Sequence variants of a minibinder against a carboxymuconolactone decarboxylase family protein

The starting design is an 88-residue minibinder that lays three helices against its target, a carboxymuconolactone decarboxylase family protein from Actinomycetes.

Target sequence: MRSIVPGMPETGELNLRDGRLGEDLVEIGVVNVWSSLWAREGLSRRDRSLVTLGILMALGAEDELRSHVRIGLNNGLTRDEIAEVVYHASGYAGFPRAMAARKVAREALGE

Starting design: SEERKRAQERLAELYIQIFRAISALEKEGVMSKEDAKKLGDASKEEFYMVMSALAGDSEEGRRRARELIRKFSRLLKRLVRRLRRARQ

Modelled complex:
Amino acid sequence: MRSIVPGMPETGELNLRDGRLGEDLVEIGVVNVWSSLWAREGLSRRDRSLVTLGILMALGAEDELRSHVRIGLNNGLTRDEIAEVVYHASGYAGFPRAMAARKVAREALGE
Amino acid sequence: SEERKRAQERLAELYIQIFRAISALEKEGVMSKEDAKKLGDASKEEFYMVMSALAGDSEEGRRRARELIRKFSRLLKRLVRRLRRARQ
Repeated sequence: MRSIVPGMPETGELNLRDGRLGEDLVEIGVVNVWSSLWAREGLSRRDRSLVTLGILMALGAEDELRSHVRIGLNNGLTRDEIAEVVYHASGYAGFPRAMAARKVAREALGE
Repeated sequence: SEERKRAQERLAELYIQIFRAISALEKEGVMSKEDAKKLGDASKEEFYMVMSALAGDSEEGRRRARELIRKFSRLLKRLVRRLRRARQ
């Protein structure tokens, strides 16, 4: 889609692409994940956050996990519920992953 | 709603361009790796939080989206100006 939403700064004459490996990944992610998957009605935002937290804990994707702890609170999860996801992950992703997730979650919450 | 969809598209495009502008400024040596990461992380978190809130199609989510659209528009303008100067 080439149409620019009203108020969008003009960048058409300036090449913002950096030419480095994977330069299109952020656009792919924004379009497919945030504009599409998160907009689907089949799961609430809260439930989607629960699924996302579990996956990120299992992967050990700490930067994304940190963001999604805060997003989870924004989507209706409580601090205690986030702790329960950490506990649950220890049984399915293993203790080292859960211990790392605990550390990241504490950092995201300022604890 | 149509407002939600338009806001999502606008925020998505703004964020993609901000991400690219930050990366380009870092590549040109105008912005340090540390500063690029700091600004990128902050922009990403704001984007994720507002897009998530907007997906629920609440008035609060739409209000936050309008505010972020204005903020990101101003940020992108500043980043593009810096990049143009660096490439002169």

Helix 1 of the binder crosses target Val26, Glu27 and Val30 and reaches a loop bearing target Asp18 and Arg20. Helix 2 covers target Trp34, Arg70 and Ile71, while helix 3 follows the target's loop around Met8, Thr11 and Leu14. All structures and effects on binding here are computed estimates, untested by experiment. Each candidate is compared with the parent sequence, the best design up to that point.

Y48N, in helix 2, scores below the starting design. Binder Tyr48 rests against target Trp34 and Ile71 and hydrogen-bonds to Glu64. The small, neutral asparagine keeps only the Trp34 contact and apparently offers nothing in return.

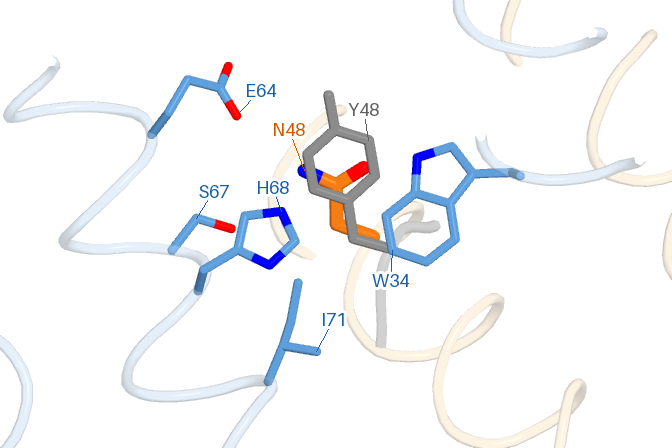
Y48N is shown with the old side chain in gray, the new one in orange, and target residues, including Trp34, Glu64 and Ile71, in blue. Here and below, any dashes link polar atoms that lie close in one sampled model; a bond that most other predictions lack is treated as absent in the text.

L76I+V80I, in helix 3, is predicted to be tolerated, without a gain that would replace the parent sequence. Binder position 76 lets go of target Met8, Pro9 and Thr11, and position 80 keeps Leu14 but loses Thr11. The exact packing along this loop seems to matter little.

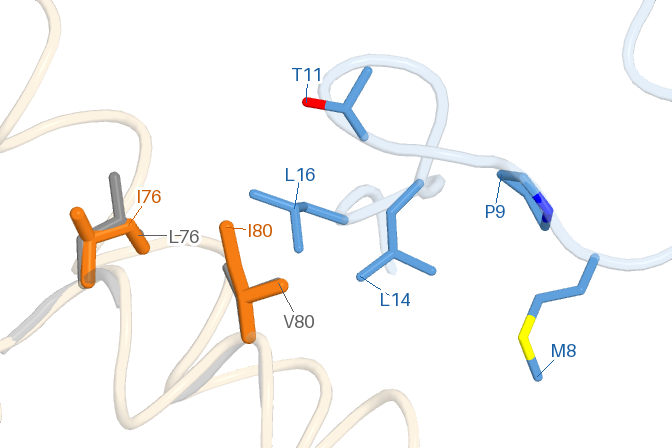
L76I+V80I is shown beside target Met8, Pro9, Thr11 and Leu14.

R10L+Q17E, in helix 1, scores about level with the parent sequence and is not kept. Binder Arg10 only grazes target Val5 and Pro6, and leucine finds no lasting partner. Glutamate at 17 retains target Leu16 but gives up Met8, so the interface changes little.

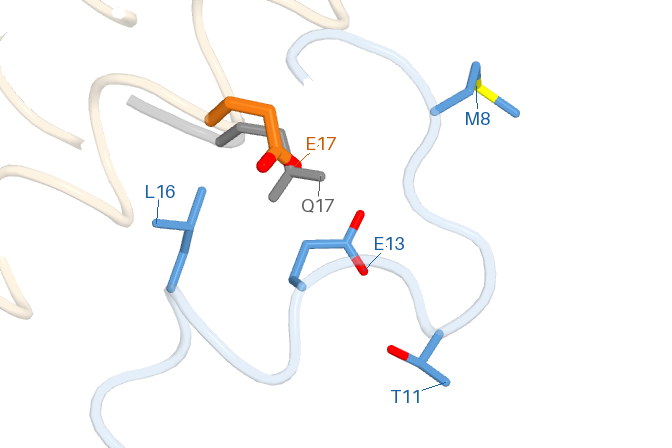
Q17E is shown near target Met8 and Leu16.

Y48E is predicted to be advantageous and enters the parent sequence. Glutamate still lies against target Trp34, but loses Ile71 and replaces the hydrogen bond to Glu64 with a close approach of like charges. These local contacts do not explain the gain. Adjustments elsewhere may contribute: binder Ser73 engages target Glu10, and binder Ser52 meets target Trp38 while losing a backbone hydrogen bond to Arg45.

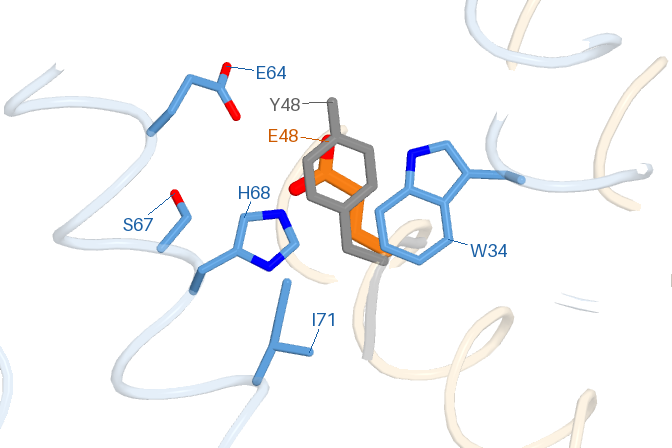
Y48E is shown among target Trp34, Glu64 and Ile71.

A53S, in helix 2, is predicted to be neutral, so alanine stays. Binder Ala53 skims target Arg45, Asn74 and Asn75, and the serine hydroxyl adds a hydrogen bond to Asn74. Such a bond may only repay the cost of taking both groups out of water.

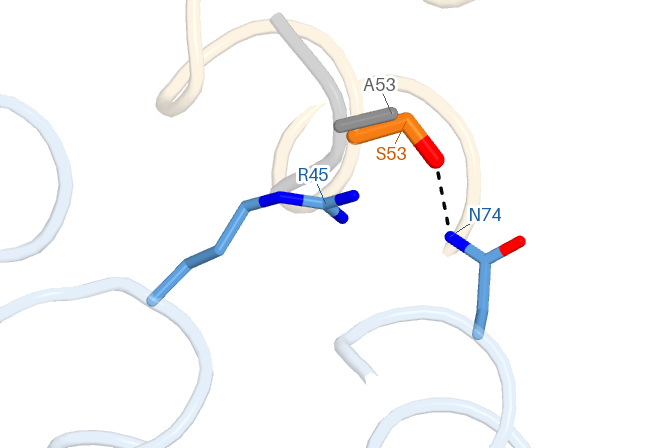
A53S is shown with target Arg45 and Asn74.

E48H+R84N scores far below the parent sequence. Histidine adds a hydrogen bond to target Trp34 and recovers Ile71, but removes the acid at 48. In helix 3, asparagine loses the arginine's hold on target Leu14 and the Thr11 backbone, and helix 1 also sheds contacts with target Met8. Either mutation could be responsible.

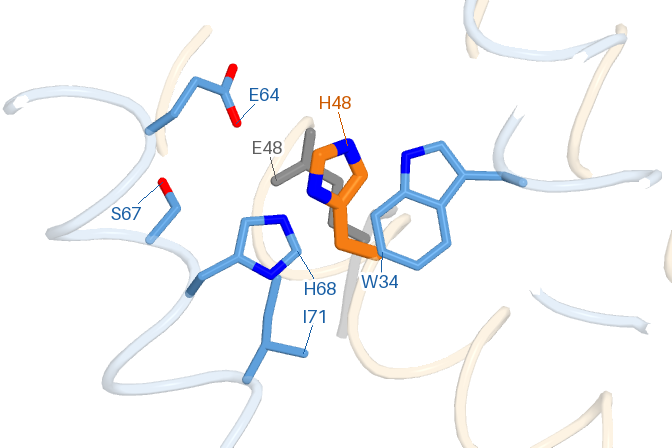
E48H is shown near target Trp34, Glu64 and Ile71.

I16L, in helix 1, is predicted to be damaging. Binder Ile16 fits against target Glu27 and Val30, whereas leucine trades Val30 for Val26, and the salt bridge from binder Arg20 to target Asp24 disappears. Since the two side chains are isomers, shape appears to matter here as well as hydrophobicity.

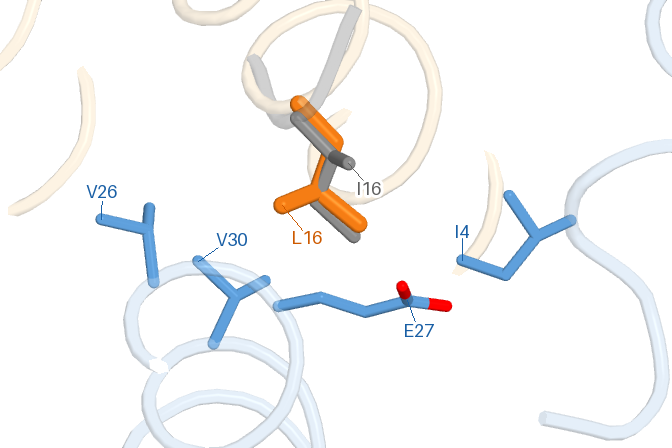
I16L is shown against target Val26, Glu27 and Val30.

K27D, farther along helix 1, scores below the parent sequence. Binder Lys27 hydrogen-bonds to the backbone of target Asp18 and lies along target Arg20. Aspartate forms a salt bridge with that arginine, but also brings negative charge close to Asp18, and the binder shifts on the target. Repulsion plausibly outweighs the new pairing.

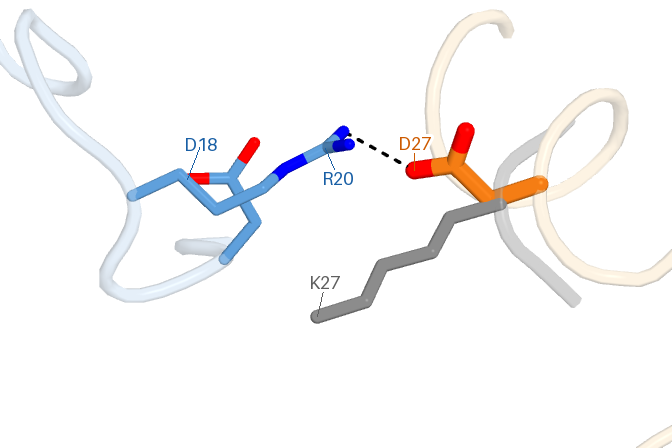
K27D is shown with target Asp18 and Arg20.

I16N is predicted to be severely damaging. Asparagine keeps the contact with target Glu27 but loses Val30, as leucine does. Putting a polar amide beside this nonpolar patch probably accounts for the larger penalty.

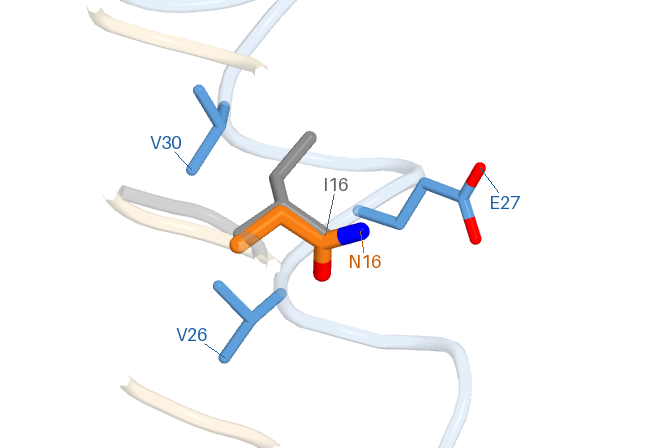
I16N is shown beside target Val26, Glu27 and Val30.

Q8R, early in helix 1, scores above the parent sequence and is carried forward. Glutamine hardly reaches target Ala39, while the longer arginine settles against it, and binder Arg4 gains a salt bridge to target Glu41. Better packing and positive charge near an acidic residue may both help secure this end of the helix.

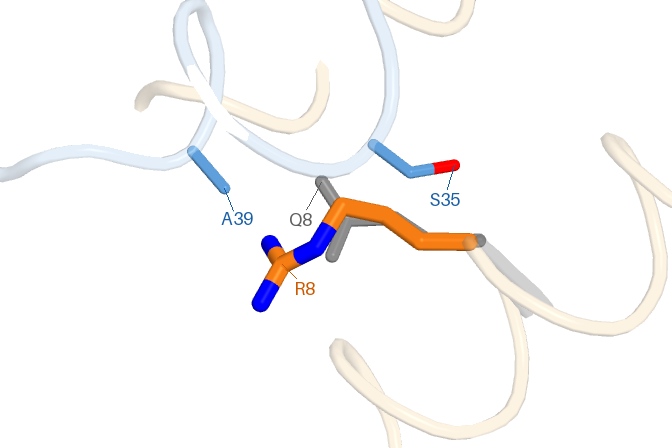
Q8R is shown with target Ser35 and Ala39.

With A12L, one helical turn along, the design scores below the parent sequence. Binder Ala12 makes only glancing contact with target Val30 and Ser35, and leucine presses against both. Added contact need not be favorable, and this space may suit only a small side chain.

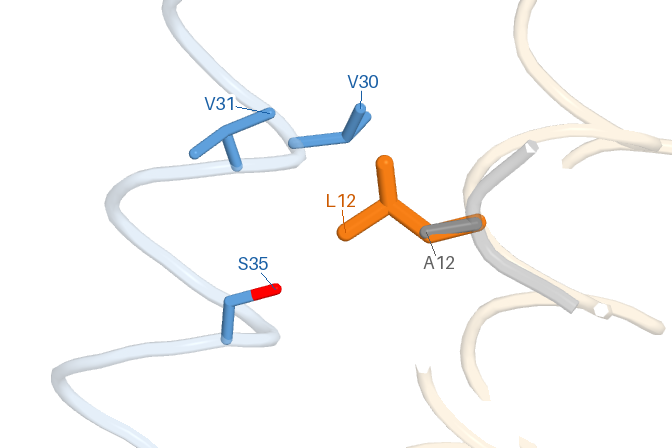
A12L is shown against target Val30, Val31 and Ser35.

I16V+E48I is predicted to be strongly damaging. Valine preserves the contacts with target Glu27 and Val30, and isoleucine at 48 adds target Ile71 to Trp34. A smaller side chain at 16, the missing acid at 48 and lost polar links to target Glu10 could each contribute, but the pair does not separate them.

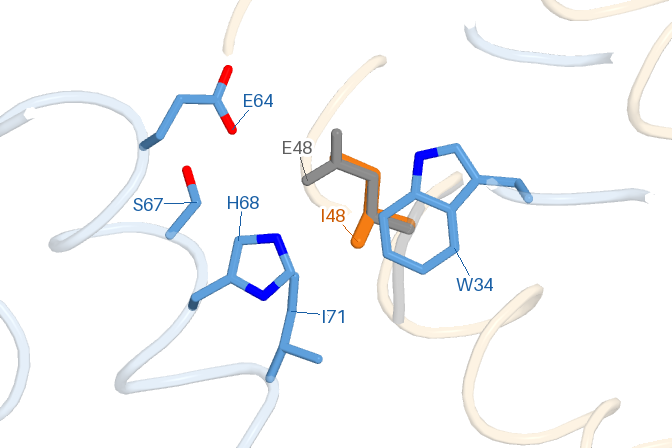
E48I is shown among target Trp34, Glu64 and Ile71.

I16K+L76Q scores far below the parent sequence. Lysine stays against target Glu27 but leaves Val30, and glutamine loses the leucine's contacts with target Glu10 and Thr11. The earlier single mutations make position 16 the likelier cause, although glutamine at 76 is not tested alone.

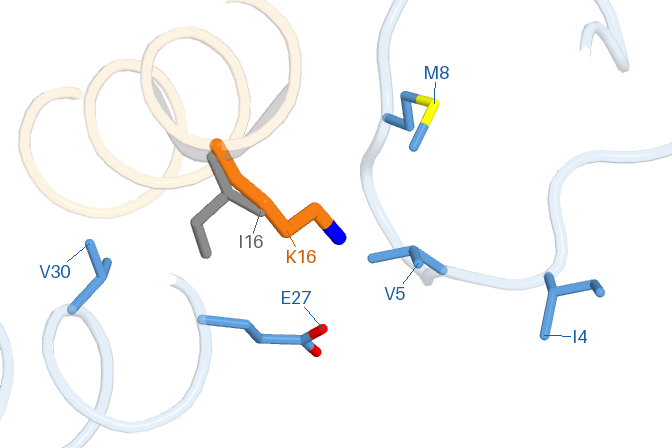
I16K is shown with target residues including Glu27 and Val30.

S58D+G61S is predicted to be advantageous, and both mutations join the parent sequence. Neither original residue has a stable target contact. Aspartate, in the binder's loop before helix 3, now forms a salt bridge with target Arg45, while serine at the start of that helix brushes the same arginine and binder Ala55 closes against it. Charge pairing is a reasonable explanation, though replacing a flexible glycine could also steady the helix.

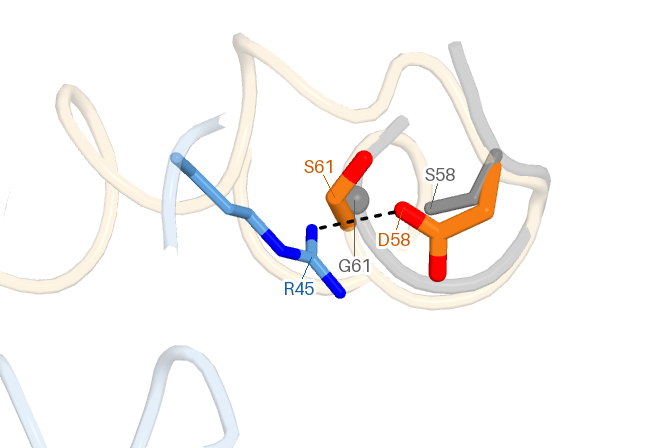
S58D+G61S is shown beside target Arg45.

E48D is predicted to be tolerated, and glutamate remains in the parent sequence. The shorter acid still touches target Trp34, now with a hydrogen bond, and still lies near target Glu64. The similar results suggest that negative charge matters more than length here, for reasons the contacts leave unclear.

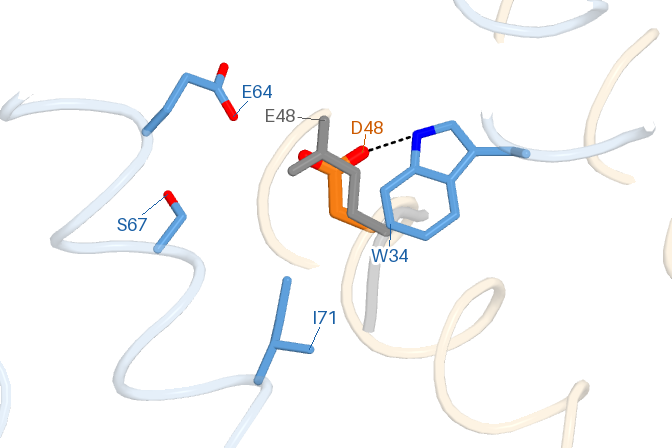
E48D is shown near target Trp34 and Glu64.

K27W scores on a par with the parent sequence and is not adopted. Tryptophan still lies along target Arg20 but loses the hydrogen bond to the Asp18 backbone, and binder Ser23 and Glu26 lose their polar links to this loop. The lysine's bond thus seems dispensable, which supports repulsion as the difficulty with K27D.

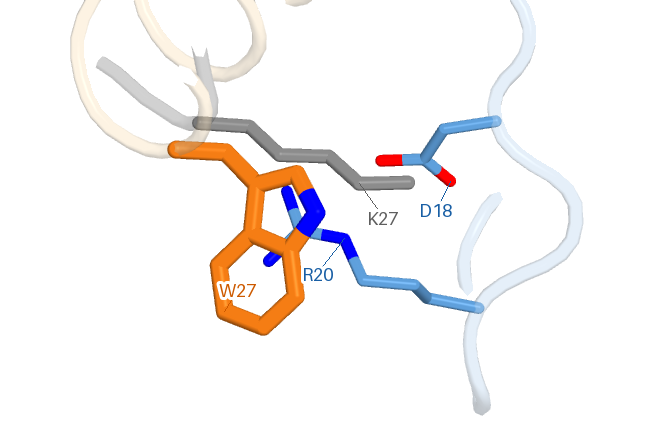
K27W is shown beside target Asp18 and Arg20.

R8M+M51Y is predicted to be highly damaging. Methionine at 8 keeps target Ala39, and tyrosine at 51, in helix 2, keeps target Trp34 while adding a hydrogen bond to Ser35. However, binder Arg4 loses its salt bridge to target Glu41, and binder Ala55 parts from target Arg45. The cause may be lost charge, added bulk or both.

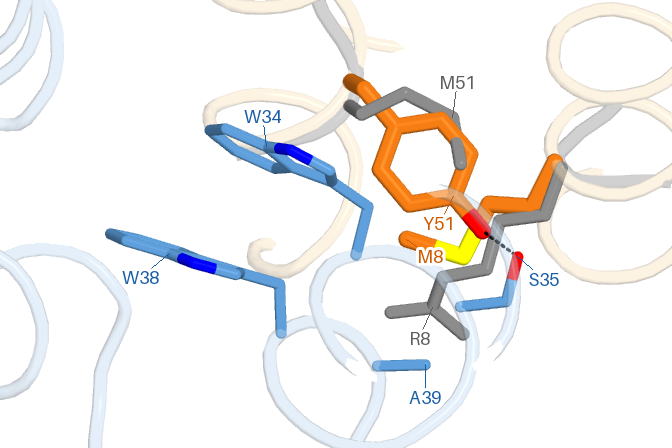
R8M+M51Y is shown with target Trp34, Ser35, Trp38 and Ala39.

R8E+R10W scores far below the parent sequence. Glutamate at 8 only skims target Ser35 and Ala39, and tryptophan at 10 exchanges a salt bridge with target Glu10 for contact with Val5. Binder Arg4 and Ala55 again lose their partners. Both candidates that remove binder Arg8 share these losses, which suggests a role for it, though each carries a second mutation.

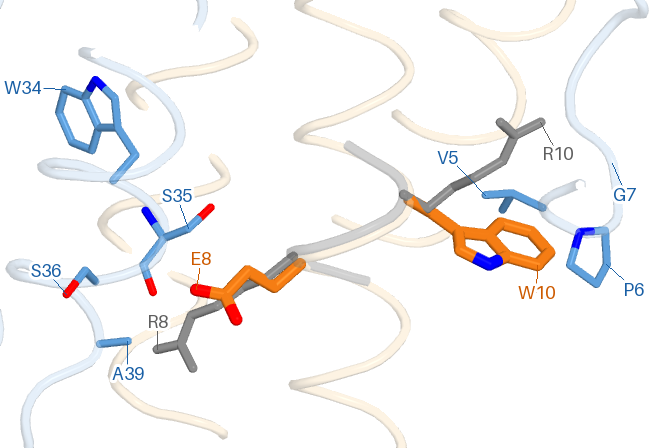
R8E+R10W is shown near target Val5, Ser35 and Ala39.

The best design overall carries Q8R+Y48E+S58D+G61S. It scores far above the starting design, and its interface is predicted with confidence.

Final design: SEERKRARERLAELYIQIFRAISALEKEGVMSKEDAKKLGDASKEEFEMVMSALAGDDEESRRRARELIRKFSRLLKRLVRRLRRARQ

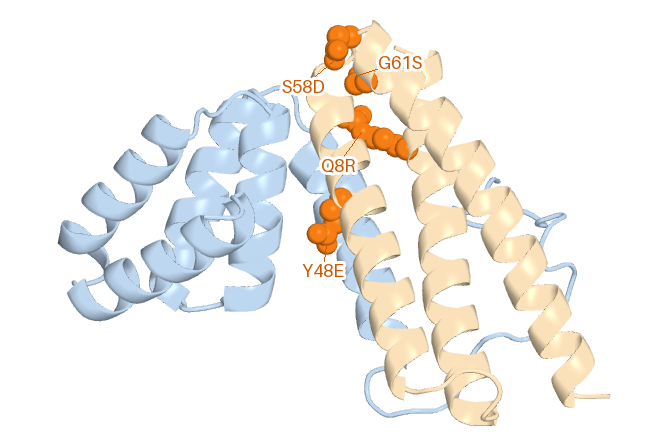
The whole complex is shown with the target in pale blue, the binder in pale orange, and the side chains of Q8R+Y48E+S58D+G61S as orange spheres.

Against this target, the predictions favor a closely fitted nonpolar center. Binder position 16 does best as isoleucine against target Val30, with a small residue at 12. Binder Tyr15, Phe19, Phe47 and Met51 complete the modeled cover over target Val26, Val30 and Trp34, although none is varied alone. At binder position 48, either acid is favored beside target Trp34, despite the nearby Glu64.

Around that center, the predictions favor binder Arg8 against target Ala39, with binder Arg4 reaching Glu41, and binder Asp58 together with Ser61 at target Arg45. Binder positions 27, 53, 76 and 80 allow some variation. The changes predicted to be worth avoiding are leucine or a polar residue at 16, bulk at 12, an acid at 27 and, on evidence that comes largely from paired mutations, loss of the arginine at 8 or the acid at 48.